Reading the interface between a minibinder and a bacterial peroxiredoxin

The starting design is a 65-residue minibinder of three helices. It lays its third helix against the target, a bacterial thioredoxin-dependent peroxiredoxin, while the other two touch neighbouring loops.

Target sequence: MITTGQKMNTDFELKIVQNGEEKTVNFADLLTRPTIVSVYMKNNTGSCDKQNISLAAEQEAFENKGVNLVTLSKDTCGSHKKYAEKHGISYILASDPDLHFSRATDSIVEKKMYGKTYDGPARAAFYIDTDGKILGVIEKVDPKNHAQELLGLIG

Starting design: GPEEEMEAEIMRRLMAAKTKDQLYAAVKQIFQENPNLSEANLSLLFDVFDDIEFELEQQEREQQQ

A model of the two together, with the target as the first chain:
Amino acid sequence: MITTGQKMNTDFELKIVQNGEEKTVNFADLLTRPTIVSVYMKNNTGSCDKQNISLAAEQEAFENKGVNLVTLSKDTCGSHKKYAEKHGISYILASDPDLHFSRATDSIVEKKMYGKTYDGPARAAFYIDTDGKILGVIEKVDPKNHAQELLGLIG
Amino acid sequence: GPEEEMEAEIMRRLMAAKTKDQLYAAVKQIFQENPNLSEANLSLLFDVFDDIEFELEQQEREQQQ
């Protein structure tokens, strides 16, 4: 996993949902301010919902600190639109089915069950400067307290 | 469509598990019933499993305290 002080590759496309609208952006263009990217597995699951609900409850606190907030999963933008409406999310929801972000942060994890294998995203969060420099990492997310651990990381 | 129906079925069966043993049994049964899951549904199964296993591990720790 990428560490504090390292610079990630930022030159890749993502589809995002912002203000109920889908668009395709280059990830570098999201870094208009220091940015949190919080990675989760799937909309409408137990701990992933707690992770996003924690952030949704504190959205104004991140804005007050001058920090952009992005959550990211493999879900489609259609799923993200419904999810944002359901939970009152005003921050960016990014769709990364090809794992461009997880690859750029060295946060892909191999898993095996019953002879089947899968390489998927780690549950983690990254505090990223405007040039892609990593300012902090949460390697072990606590979903219920996720906003607080990130606000503490920001300072 | 059939992919969306399979997605919903995977979600339903994995989210019904109340213990790790039930979760593992559900996964094993889905694989036995569906030897040719699409890559999309296989990756979905792993992603949902990962979240639910994490949730159940947290519950087990809380019950031991």

Every structure here is modelled, and every effect on binding is calculated from the modelled interface, not measured.

Binder Asp51 hydrogen-bonds to the backbone of target Gly46, Ser47 and Cys48 and forms a salt bridge with target Arg123. Other binder acids pair with target lysines, and binder Phe46 lies across the target's strands and loop from Lys111 to Tyr118. Each edit is made to the binder, starting from the current lead, meaning the best design so far.

What does Asp47Glu + Glu55His do? Binder Asp47 pairs with target Lys74 and hydrogen-bonds to target Tyr118, while Glu55 bonds to target Ser47 and Lys50.

Prediction: The design ranks lower than the start. Glu47 keeps both partners, but His55 only grazes its two. The lost bonds at 55 are the likelier cause, though the edits are not separated.

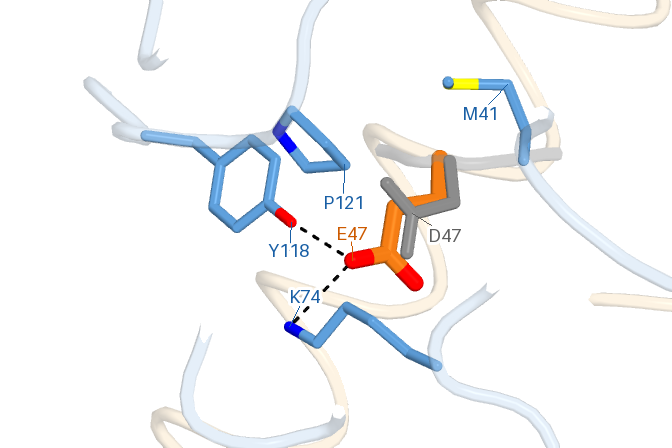
Asp47Glu near target Lys74 and Tyr118, with the old side chain gray, the new one orange and target residues blue. The close-ups each come from a single predicted structure, whose polar contacts are dashed; a bond that most other predictions lack is treated as absent in the text.

What about Asp21Glu + Gln58Ile? Neither Asp21, on the second helix, nor Gln58, on the third, touches the target consistently.

Prediction: The modelled interface improves, and this becomes the current lead. Glu21 still has no lasting contact and Ile58 merely brushes target Ser47, so the contacts do not explain the gain.

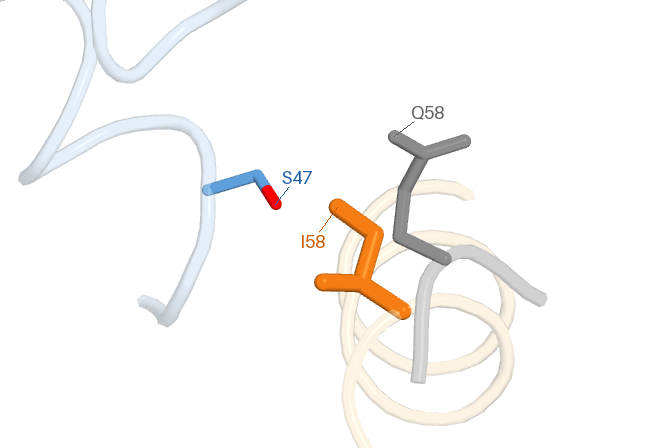
Gln58Ile beside target Ser47.

How does Met11Leu fare? Met11 reaches from the first helix to target Lys42 and Thr45.

Prediction: It is expected to reduce affinity. Leu11 makes no persistent contact, and binder Glu7 loses its salt bridge to target Lys42. The shorter, branched leucine probably cannot span the gap.

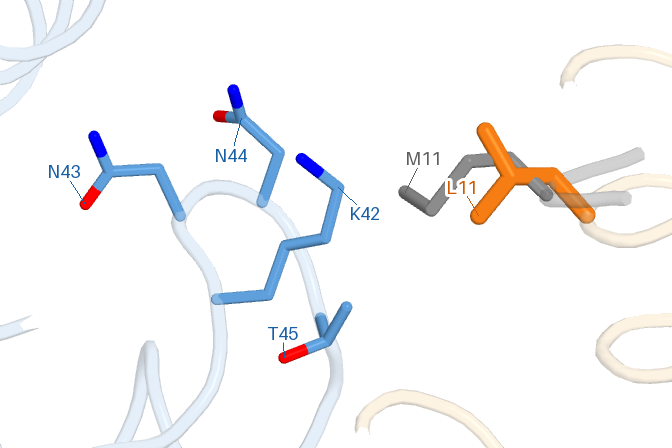
Met11Leu by the target loop from Lys42 to Thr45.

What follows from Glu55Leu? Glu55 rests against target Gly46, hydrogen-bonds to target Ser47 and pairs with target Lys50.

Prediction: The calculation disfavors it. Leu55 still meets target Gly46 and has a backbone hydrogen bond with target Ser47, but the salt bridge is gone, which suggests that the charge matters.

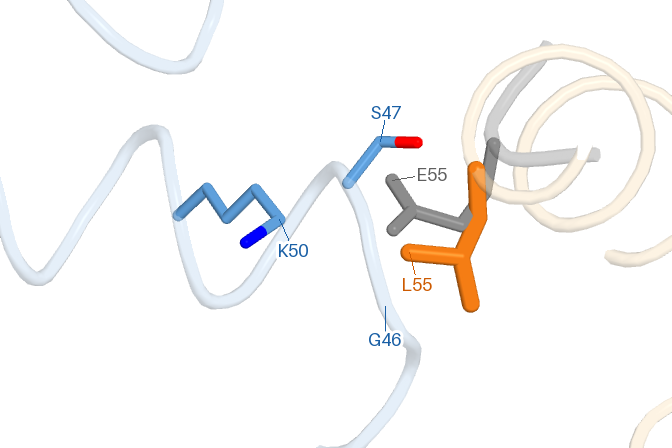
Glu55Leu with target Gly46, Ser47 and Lys50.

Where does Ile58Arg rank? Ile58 sits just within reach of target Ser47.

Prediction: It ranks lower. Arg58 puts a positive charge near target Lys50 and Lys144, so repulsion is a likely reason. Binder Met11 and Val48 also lose touch with target Lys42.

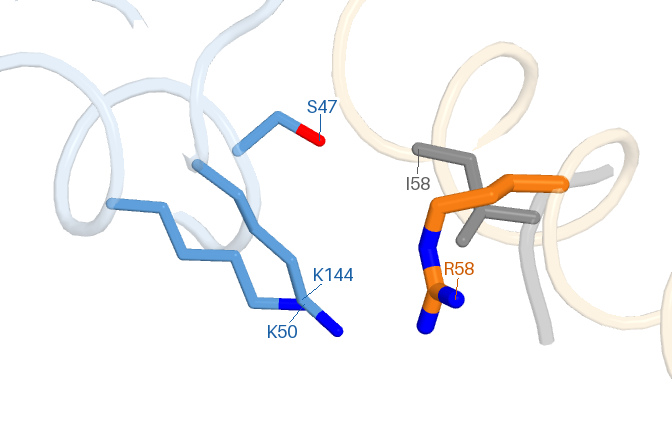
Ile58Arg with target Ser47, Lys50 and Lys144.

What would you expect of Leu44Thr? Leu44, on the third helix, leans against target Lys42.

Prediction: The edit is predicted to strengthen binding and is carried forward. Thr44 keeps that contact, while binder Met11 and Met15 gain contacts with target Asn44 and Thr45, respectively. A smaller side chain may let the first helix settle closer, although Asp47 loses its salt bridge to target Lys74.

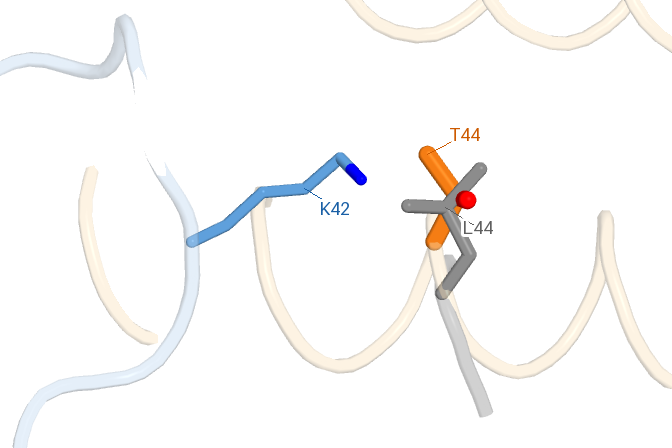
Leu44Thr beside target Lys42.

And Phe46Leu + Glu62Pro? Phe46 contacts target Lys111, Lys112, Met113, Lys116 and Tyr118, and Glu62, near the binder's end, pairs with target Lys144.

Prediction: The modelled interface deteriorates. Leu46 reaches only target Met113 and Tyr118, and Pro62 has no stable partner. Reduced packing, the missing salt bridge and proline's tendency to disrupt helices could each contribute.

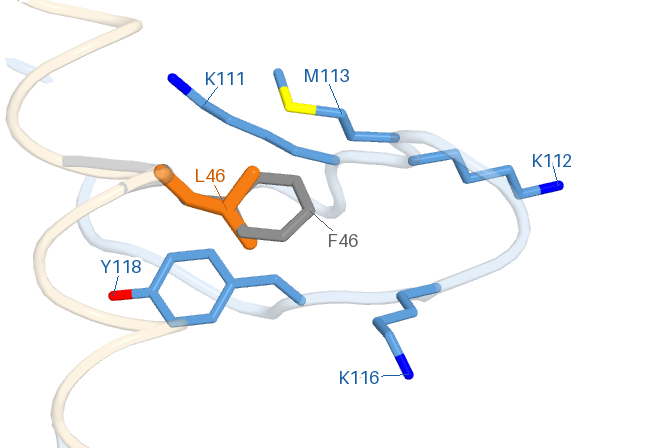
Phe46Leu among target Lys111, Met113, Lys116 and Tyr118.

What happens with Glu7Asp + Asp50Trp? Both existing residues form salt bridges, Glu7 with target Lys42 and Asp50 with target Lys111. Asp50 also touches target Met41.

Prediction: This design ranks far lower. Asp7 keeps its bridge, whereas Trp50 lies against target Lys111 and hydrogen-bonds to the backbone of target Lys112. Trading a charge pair for bulk is a plausible cause, but Asp7 may share the blame.

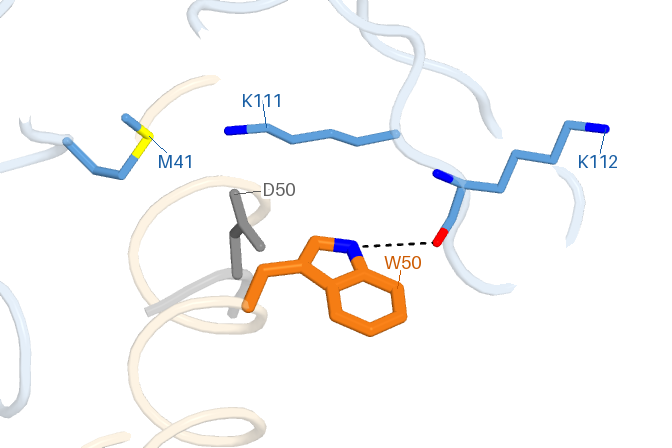
Asp50Trp with target Met41, Lys111 and Lys112.

How does Met15His + Ile52Tyr compare? Met15 rests on target Thr45, and Ile52 skims target Gly46.

Prediction: The ranking is essentially unchanged, and the current lead stays. His15 lets go of the target while Tyr52 covers target Thr45 and Gly46, so gain and loss may cancel.

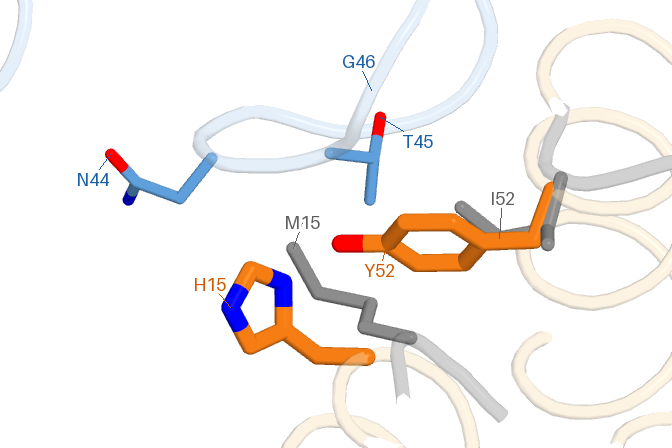
Met15His + Ile52Tyr around target Asn44, Thr45 and Gly46.

What does Glu55Val do? In the current lead, Glu55 still bonds to target Ser47 and Lys50.

Prediction: It is expected to reduce affinity sharply. Val55 touches target Gly46 and Ser47 but makes neither polar bond, and binder Asp51 loses its hydrogen bond to the backbone of target Gly46. That disturbance, with valine's poor fit to helices, may explain why it costs more than leucine.

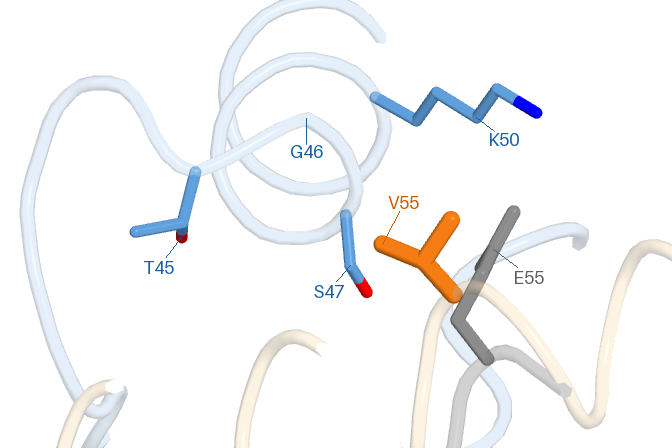
Glu55Val with target Gly46, Ser47 and Lys50.

What of Thr44Gln + Phe54Ser? Thr44 meets target Lys42, and the Phe54 ring lies against target Ser47, Arg123 and Pro143.

Prediction: The pair is strongly disfavored by the calculation. Gln44 keeps its partner, but Ser54 hardly reaches the surface the ring covered. Losing the ring probably matters, though the first helix's contacts also shift and neither edit is tested alone.

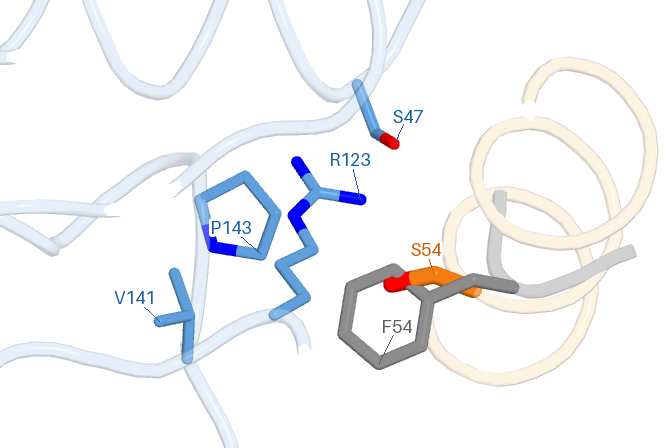
Phe54Ser facing target Ser47, Arg123 and Pro143.

Where would you place Phe31Met + Phe49Met? Phe31, on the second helix, touches target Tyr114, and Phe49, on the third, touches target Met113.

Prediction: The design ranks lower. Both methionines keep those contacts and Met31 adds target Lys116, while binder Phe46 loses target Lys111 and the first helix's contacts rearrange. The contacts give no clear single cause.

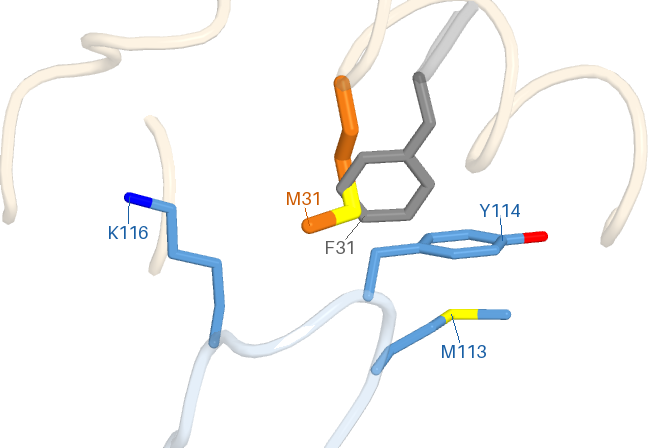
Phe31Met with target Met113, Tyr114 and Lys116.

What comes of Met15Glu + Ser43Trp? Met15 contacts target Thr45, and Ser43 hydrogen-bonds to target Lys74 and Tyr118.

Prediction: Binding is predicted to weaken greatly. Trp43 presses against the same two residues without those hydrogen bonds, and Glu15 only grazes target Asn44 and Thr45. Position 43 may need a small polar group, although either edit could contribute.

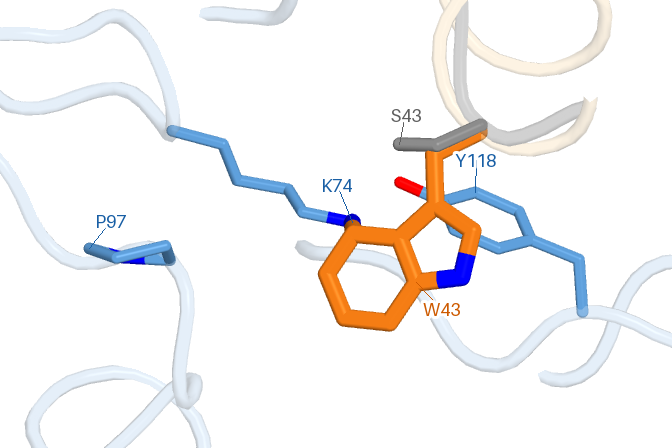
Ser43Trp near target Lys74 and Tyr118.

How about Glu7Asp + Phe54Trp? Glu7 pairs with target Lys42, and Phe54 covers target Ser47, Arg123 and Pro143.

Prediction: The modelled interface deteriorates markedly. Asp7 loses the salt bridge this time, and Trp54 keeps target Ser47 and Pro143 but not Arg123. The shorter acid, the larger ring or both may fit poorly.

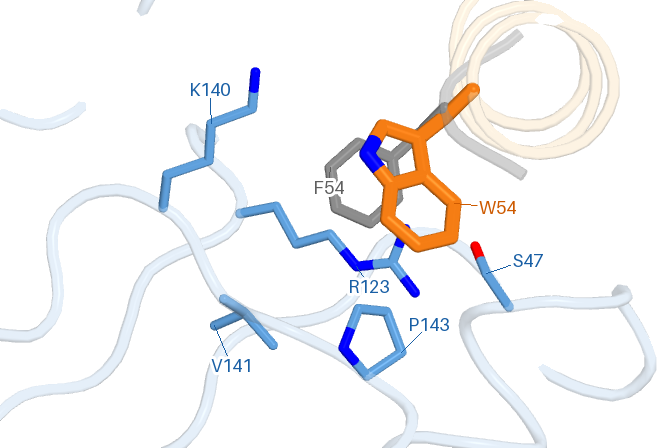
Phe54Trp facing target Ser47, Arg123 and Pro143.

What is the effect of Pro2Ser + Lys28Glu? Pro2 has no regular target partner, while Lys28, on the second helix, lies along target Tyr114.

Prediction: The design ranks about level, and neither edit is kept. Ser2 remains free and Glu28 still meets target Tyr114, suggesting that this contact depends little on charge.

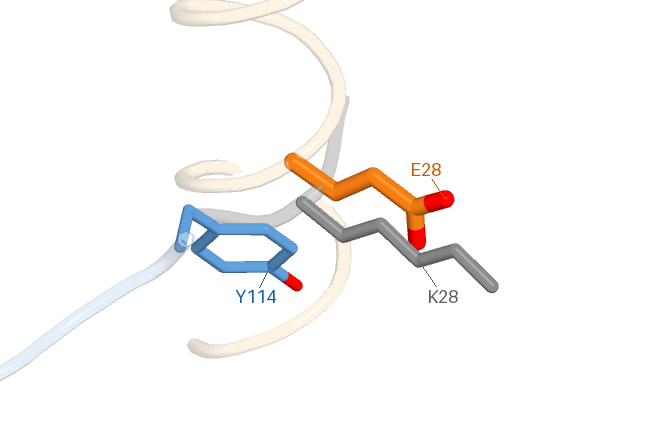
Lys28Glu beside target Tyr114.

What do you make of Ile52Thr + Glu55Asp? Ile52 lightly brushes target Gly46, and Glu55 bonds to target Ser47 and Lys50.

Prediction: The pair is expected to enhance affinity and joins the current lead. Thr52 has no lasting contact, while Asp55 keeps both bonds and also nestles against target Gly46 and Ser47. A shorter acid may fit more snugly, though its effect is not isolated from that of Thr52.

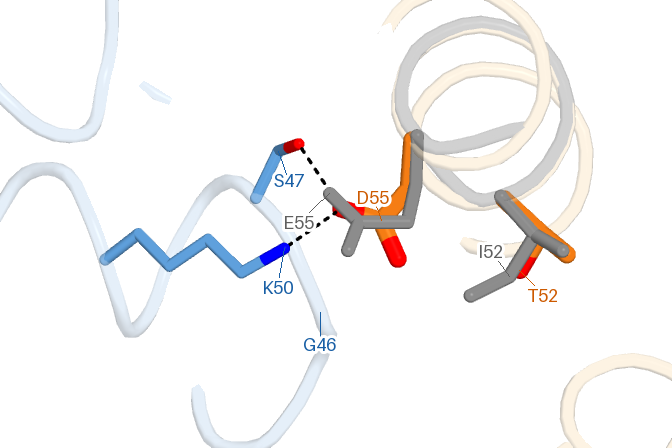
Ile52Thr + Glu55Asp with target Gly46, Ser47 and Lys50.

How does Met15Asn + Phe31Met fare? Met15 touches target Thr45, and Phe31 now contacts target Tyr114 and Lys116.

Prediction: The modelled interface holds about steady, so the current lead stays. Asn15 hydrogen-bonds to the backbone of target Asn44, and Met31 retains only target Lys116. The new bond may offset the lost packing.

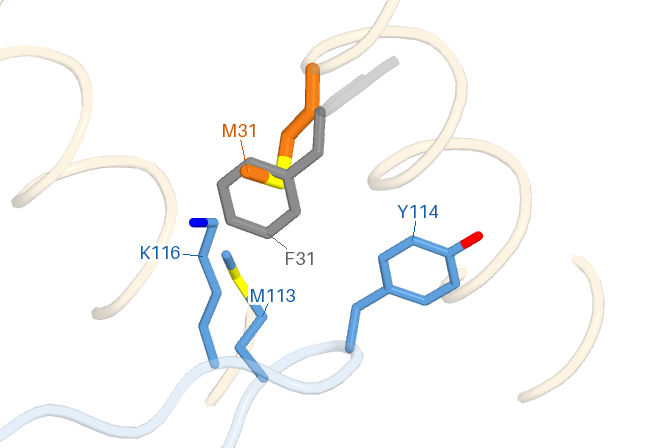
Phe31Met near target Met113, Tyr114 and Lys116.

The best design overall carries Asp21Glu + Leu44Thr + Ile52Thr + Glu55Asp + Gln58Ile. It ranks far higher than the start, and its interface is predicted with confidence.

Final design: GPEEEMEAEIMRRLMAAKTKEQLYAAVKQIFQENPNLSEANLSTLFDVFDDTEFDLEIQEREQQQ

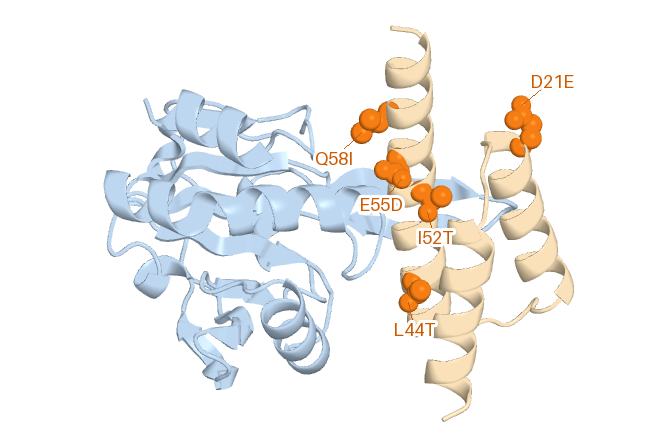
The final complex, with the target pale blue, the binder pale orange and side chains that differ from the start as orange spheres.

So what does this target want from a binder? The predictions favor an acidic third helix facing its lysines. Binder position 55 does best with an acid that bonds to target Ser47 and Lys50, while binder Asp50 and Glu62 pair with target Lys111 and Lys144. Binder Asp51 looks central from its contacts, although no edit tests it.

For packing, the predictions favor keeping phenylalanine at binder positions 46 and 54, and perhaps 49, along with a small hydrogen-bonding serine at 43, all on the evidence of paired edits. Single edits favor the long methionine at 11 and threonine over leucine at 44. Positions 15, 28 and 31 appear more tolerant. The changes to avoid, by these calculations, are removing the acid at 55, adding positive charge at 58, and placing tryptophan at 43, 50 or 54.